# A nanobody against a DUF7683 protein from Sulfurospirillum halorespirans

Acidic side chains, exposed backbone and patches of tyrosine, leucine and isoleucine lie side by side on this site. A binder has to cover the nonpolar patches while replacing the water it strips from the polar groups between them. The target was a DUF7683 domain-containing protein from Sulfurospirillum halorespirans, possibly a single domain of it, and the binder was a nanobody. All structures were computed, and every change in binding reflects a prediction model's assessment of the interface rather than a measurement.

Target sequence: MNMIIYEIECYEKKSDKYVKSISLPNNGDKFYRNFLNIEDNNLPMYGIEITPEIQKKFKMELNIDIDINKYYCIFAELSQ

Starting nanobody: EVQLVESGGGLVQAGGSLRLSCVASGIKVRFVSMAWYRQPPGNERDWVATIWRDRATYADSVKGRFTVSRDNAKNTLYLQMNSLEPEDTATYYCWDPSNNIWGQGTLVTVSS

Residues are numbered sequentially along each chain, without an antibody numbering scheme. All changes were in the binder, and each variant was built from and compared with the best design so far.

## CDR2 and the target's P44 to G47 stretch

The first variant, W52L, replaced a CDR2 tryptophan that lay against the target's Y46 and G47. It was predicted to diminish binding sharply, and the complex could no longer be modelled with confidence. Glycine leaves the backbone exposed, so a broad, flat indole probably covered this surface in a way that the smaller, branched leucine could not.

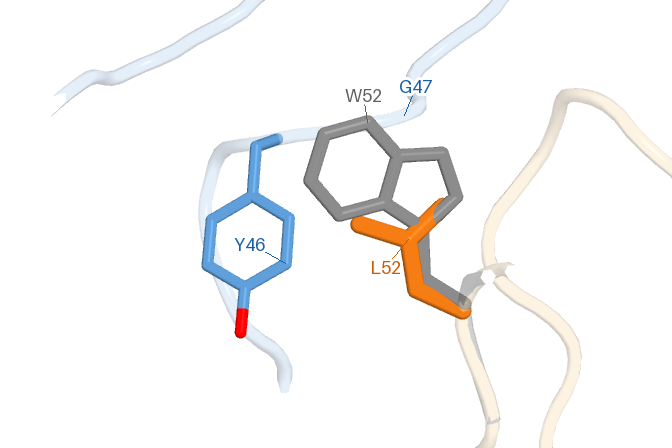
W52L beside target Y46 and G47, with the old side chain in gray, the new one in orange and target residues in blue. These views use one predicted model apiece and draw its polar contacts as dashes; the discussion ignores those that don't recur across predictions.

D54E lengthened a CDR2 aspartate that had no consistent contact with the target. Predicted binding was essentially unchanged, and D54 stayed. The glutamate found no partner either, as might be expected for the same charge held away from the interface.

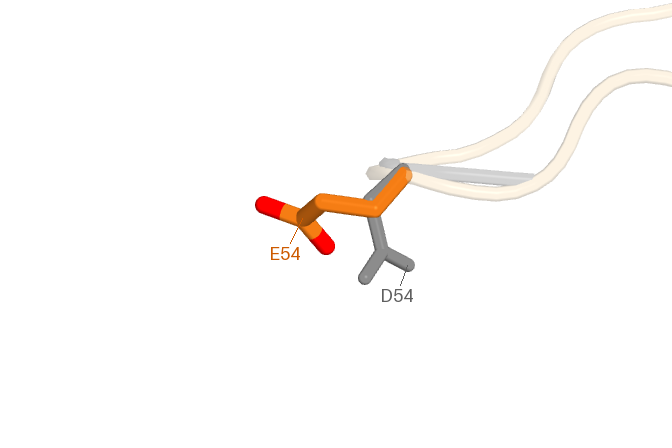
D54E, with no target residue near enough to be drawn.

T57D/N99R changed two marginal residues: T57 in CDR2 grazed the target's N42, and N99 in CDR3 grazed its T51. The pair was predicted to boost binding and became the best design so far. D57 settled against the target's P44 and Y46 and hydrogen-bonded to the tyrosine, while R99 formed a salt bridge with the target's E49. The binder's S33 and Y37 also made additional contacts. Both new side chains seemed to supply complementary partners for polar groups, although their contributions could not be separated.

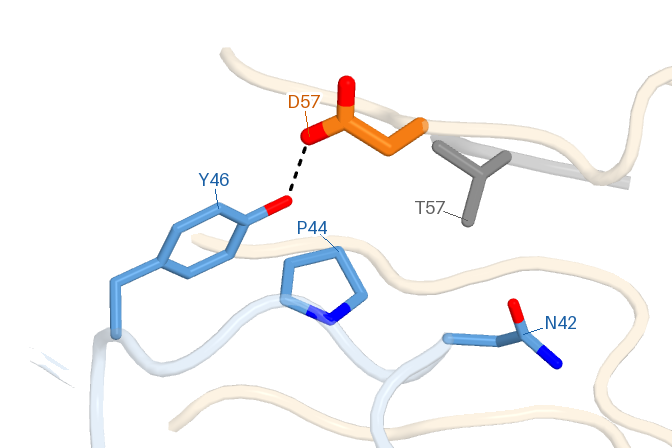
T57D with target N42, P44 and Y46.

In T50Y/R55I/R99L, the outgoing CDR2 residues were T50, which touched the target's P44 and Y46, and R55, which rested on Y46; R99 held the salt bridge to E49. A large drop in binding was predicted. Y50 reached the target's L43 and hydrogen-bonded to the backbone of P44 and Y46, I55 stayed on Y46, and L99 met T51. However, the salt bridge was gone, and the binder's S33, Y37 and P97 each lost a contact. The missing charge or a bulky tyrosine displacing its neighbors could have outweighed the new hydrogen bonds.

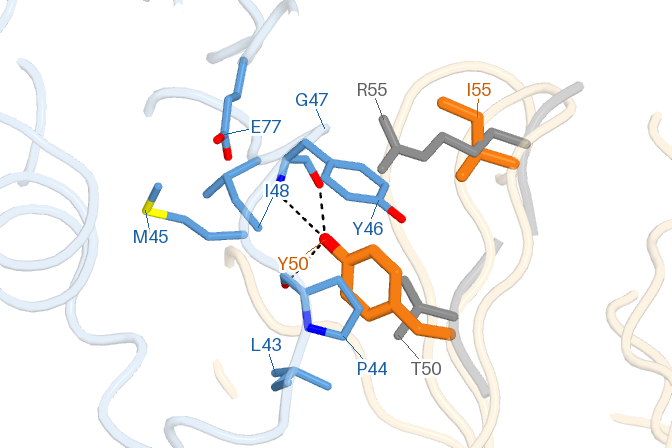
T50Y and R55I near target L43, P44, Y46 and E77.

## CDR1, CDR3 and the surface around target D16 and E49

R30H/A35Y/S98L altered two CDR1 residues and one in CDR3. R30 had formed a salt bridge with the target's D16, A35 had skimmed L43, and S98 had lain against E49 with a hydrogen bond to its backbone. Together the changes were predicted to diminish binding. H30 kept only a hydrogen bond to D16, and Y35 engaged L43 and the P44 backbone. L98 spread over the target's I48, E49, T51 and I54 but lacked the serine's hydrogen bond. Weaker polar pairing or added bulk may have been responsible, with no single change isolated here.

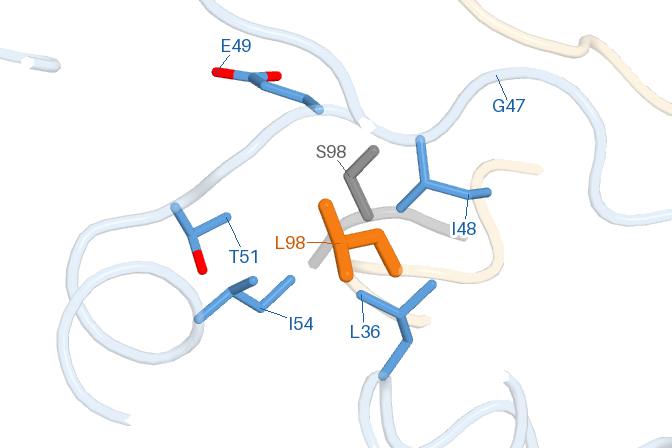
S98L among target I48, E49, T51 and I54.

F31Y/P97E put polar groups at two nonpolar positions. F31 in CDR1 sat among the target's Y11, D16 and Y72, and P97 in CDR3 rested on its L43 and I48. This variant was predicted to diminish binding greatly. Y31 retained the ring contacts, reached I74 and added hydrogen bonds to D16. E97 kept I48 but lost L43, and the binder's S33 and Y37 lost hydrogen bonds. A carboxylate on a hydrophobic patch was the likelier culprit, though the tyrosine was never tested alone.

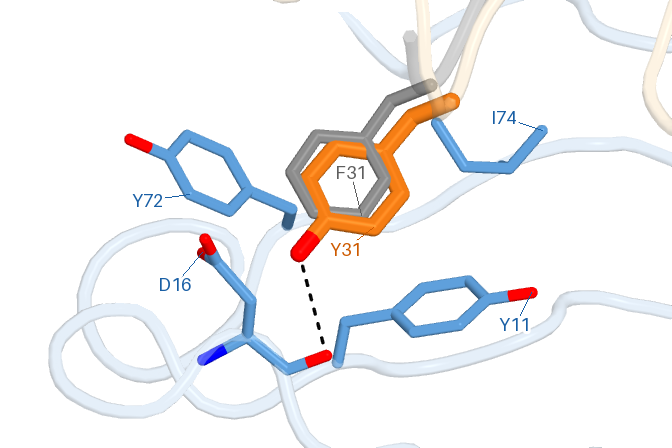
F31Y with target Y11, D16, Y72 and I74.

V32T/D57G/S98D touched all three loops. V32 in CDR1 and S98 both contacted the target's E49, while D57 held P44 and Y46. Predicted binding fell steeply, and no reliable bound arrangement emerged. Glycine removed the side chain that had bonded to Y46, and aspartate at 98 would have placed a negative charge next to E49. Either could plausibly have unsettled the interface.

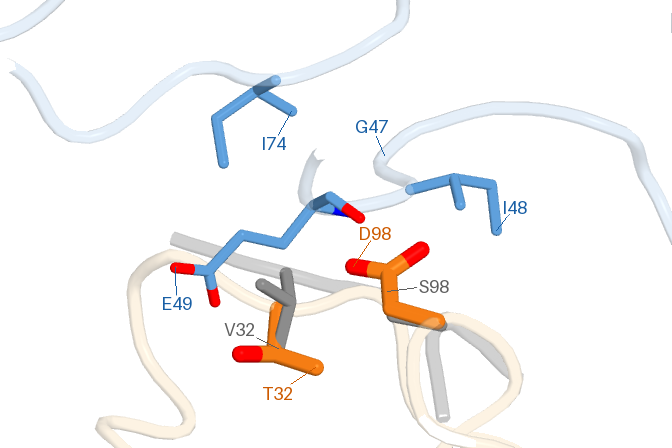
S98D and V32T laid onto the earlier design's pose, near target G47, I48, E49 and I74.

P97S changed only the proline that covered the target's L43 and I48. It was predicted to diminish binding. Serine lost L43 and only brushed I48. Proline offers a compact nonpolar ring and restricts the backbone, so it probably both filled this patch and held CDR3 in shape.

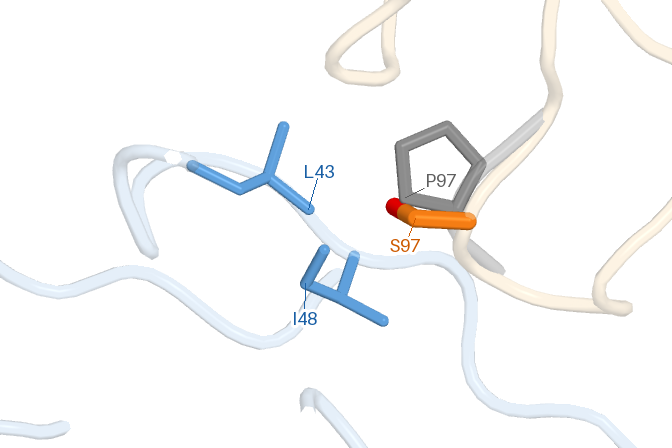
P97S beside target L43 and I48.

S98L was then tried alone, again replacing the serine bonded to the backbone of the target's E49. The model predicted a large loss of binding. Leucine once more touched the target's I48, E49, T51 and I54 without the hydrogen bond, and the binder's W52 lost contact with the target's I74. The wider contact evidently did not compensate for a poorer fit. Since R30H/A35Y/S98L had fared less badly, its other changes may have softened the damage.

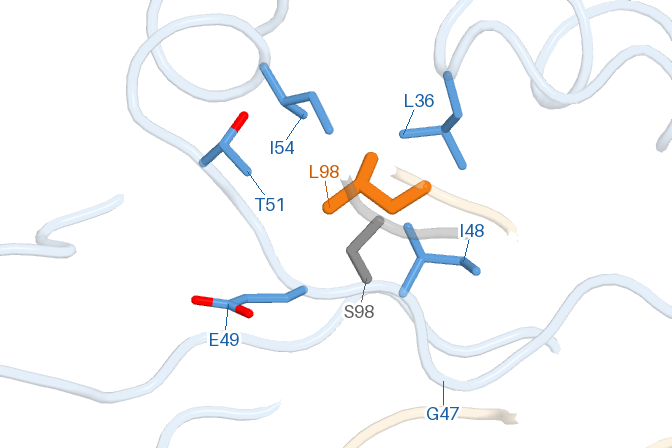
S98L on its own, among target I48, E49, T51 and I54.

S98N offered a polar replacement for the same serine against the target's E49. It too was predicted to diminish binding strongly. Asparagine kept a hydrogen bond to the E49 backbone and added contact with I48, so the contacts alone did not explain the result. Taken with leucine and aspartate, it suggested that the position needed serine's small size and precise geometry, beyond the ability to form a hydrogen bond.

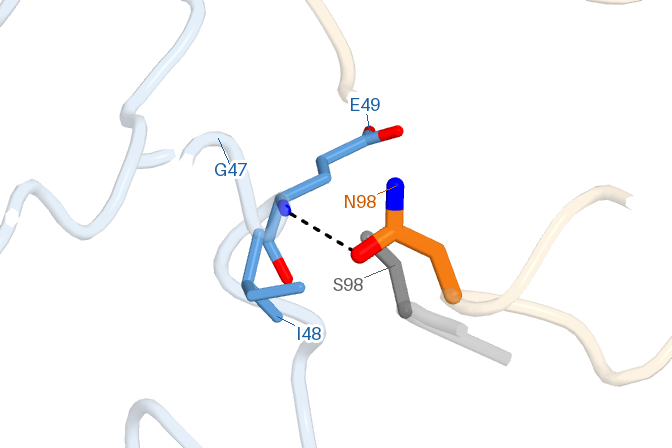
S98N next to target G47, I48 and E49.

K28N/F31E/S98N combined that change with two in CDR1, where K28 formed a salt bridge with the target's D16 and F31 nestled against Y11, D16 and Y72. Binding was predicted to drop heavily, and the nanobody could not be placed confidently. Removing a positive charge and swapping a ring for a carboxylate would both be expected to suit D16 poorly. S98N had been very costly alone, however, so the effect of the CDR1 changes remained uncertain.

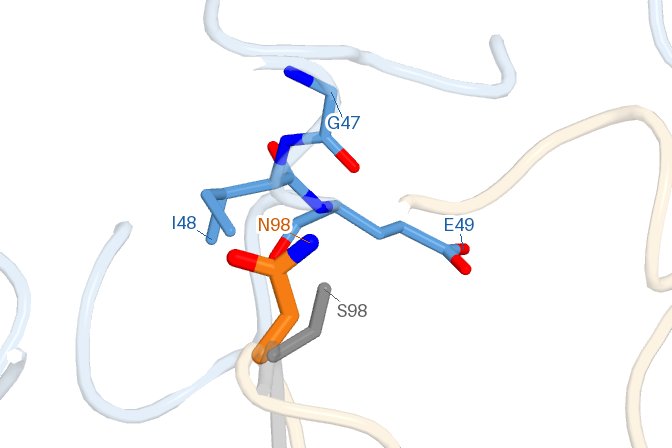
S98N laid onto the earlier design's pose, near target G47, I48 and E49.

## The interface rim and the target's L43 patch

N100Q added one methylene to a CDR3 asparagine that had no lasting target contact. This was predicted to boost binding substantially, making it the best design so far. Q100 hydrogen-bonded to the backbone of the target's N37, and the binder's framework residue Y37 gained contact with the target's L43. The longer side chain probably brought the amide within reach of the target and helped seat this edge of the nanobody.

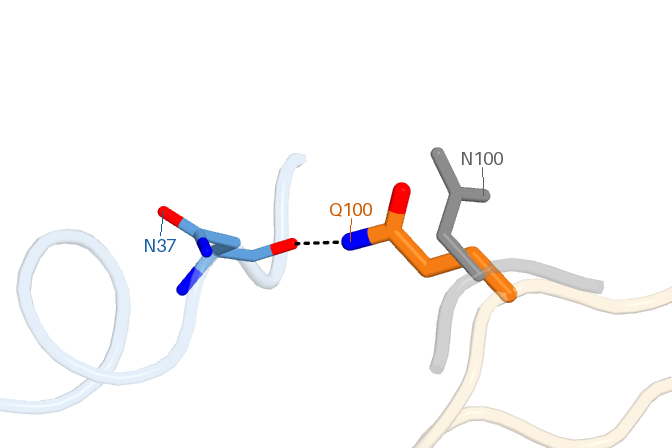
N100Q with target N37.

R55K exchanged the CDR2 arginine lying on the target's Y46 for lysine. The prediction showed little change in binding, and R55 was retained. Lysine made the same contact, suggesting that either long, positively charged side chain could serve.

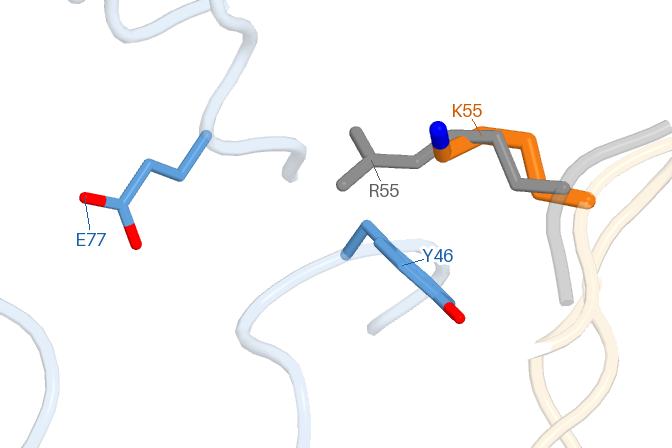
R55K near target Y46 and E77.

K28R/M34L/P97G involved K28, which paired with the target's D16 and touched Y72; M34 in CDR1, which had no regular target contact; and P97, which lay on L43. The combination was predicted to diminish binding severely. R28 preserved both contacts and L34 made none, while G97 left L43 and scarcely reached I48. In line with P97S, losing the proline's ring and rigidity was the most likely cause, though it was not isolated.

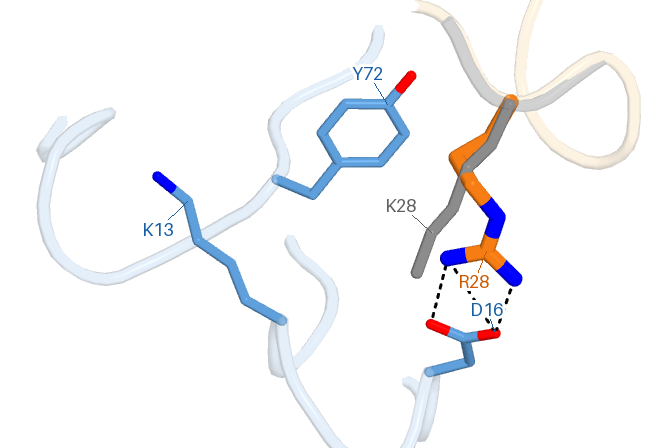
K28R with target K13, D16 and Y72.

D57T/P97L/R99N restored two starting residues and replaced the proline with leucine. D57 had engaged the target's P44 and Y46, P97 its L43, and R99 its E49. Much weaker binding was predicted. L97 touched the target's L43, P44 and I48, but T57 lost its hold, N99 merely grazed T51, and the binder's S33 and Y37 gave up the contacts gained with T57D/N99R. Undoing that pair probably contributed, so the variant could not show whether leucine alone was tolerated.

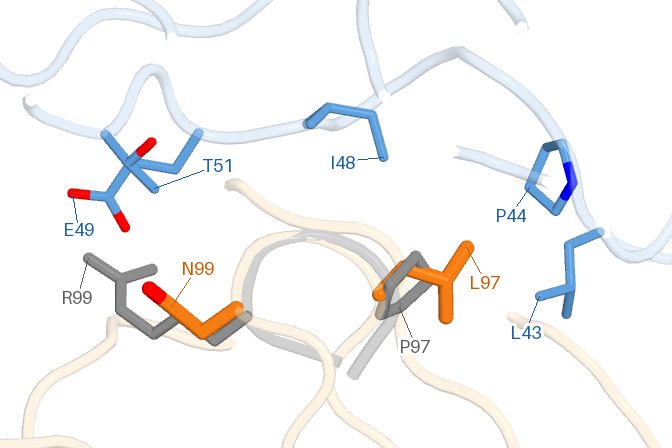
P97L and R99N near target L43, P44, I48, E49 and T51.

V32T/Q100H replaced the valine against the target's E49 and the glutamine bonded to the backbone of its N37. Predicted binding held about level, and neither change was kept. T32 traded the E49 contact for a hydrogen bond to the target's G47 backbone, while H100 maintained the bond to N37 and leaned against it. Both positions appeared to accept these substitutes, unless opposing effects cancelled.

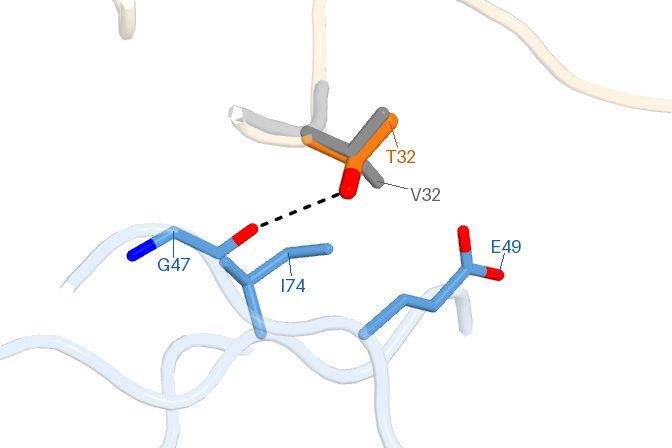
V32T beside target G47, E49 and I74.

V29L/M34I/W95Y changed two CDR1 residues without stable target contacts, along with W95 in CDR3, which only skirted the target's L43. The set was predicted to boost binding and was carried forward. Y95 rested firmly on L43, while L29 and I34 stayed clear of the target. The binder's Q100 lost its hydrogen bond to the target's N37, so that bond was apparently dispensable in this setting. The smaller ring may have fitted L43 better, or the other changes may have adjusted CDR1 from within.

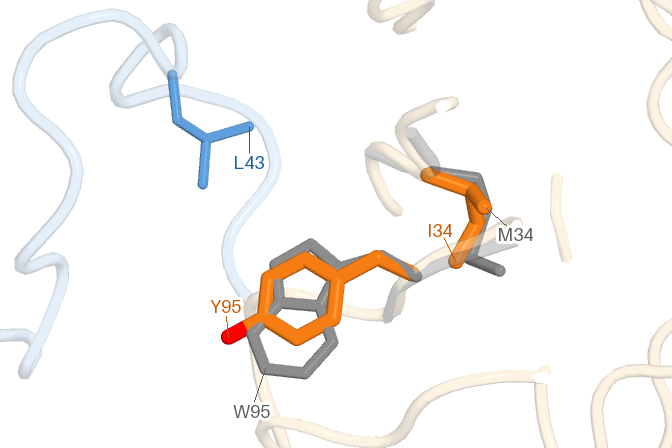
W95Y and M34I, with target L43.

## The complex as a whole

The best design overall carried V29L/M34I/T57D/W95Y/N99R/N100Q. Its interface was modelled with confidence, and it was predicted to bind far better than the starting nanobody.

Final nanobody: EVQLVESGGGLVQAGGSLRLSCVASGIKLRFVSIAWYRQPPGNERDWVATIWRDRADYADSVKGRFTVSRDNAKNTLYLQMNSLEPEDTATYYCYDPSRQIWGQGTLVTVSS

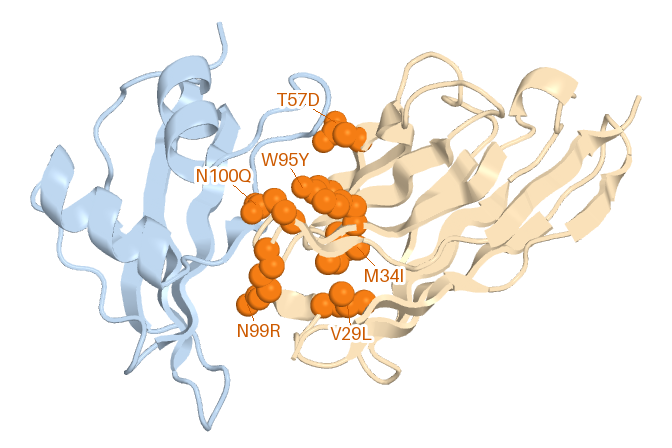
The final complex, with the target in pale blue, the binder in pale orange and side chains that differ from the start as orange spheres.

## What this target wants from a binder

The predictions favored broad aromatic cover at binder position 52, where tryptophan lay over the target's Y46 and G47, and close nonpolar contact with the target's L43 from P97 and Y95. Position 98 called for a small serine bonded to the target's E49 backbone. Aspartate at 57 and arginine at 99 were favored as a pair, matching the target's Y46 and E49. At 100, glutamine was preferred to the shorter asparagine, and histidine appeared acceptable.

The favored design also kept the binder's K28 and R30 beside the target's D16, R53 beside E9, and F31 against Y11 and Y72. Its S33 bonded to the target's Y46 and G47 backbone, while framework residues Y37 and W47 met the target's D40 to P44 loop. None of these positions was changed in isolation.

The predictions argued against swapping W52 for a smaller aliphatic residue, enlarging S98 or replacing P97. More tentatively, they disfavored new acidic groups near the target's D16, E49 or L43. Extra contacts were a poor guide on their own, since several variants gained them while predicted binding fell.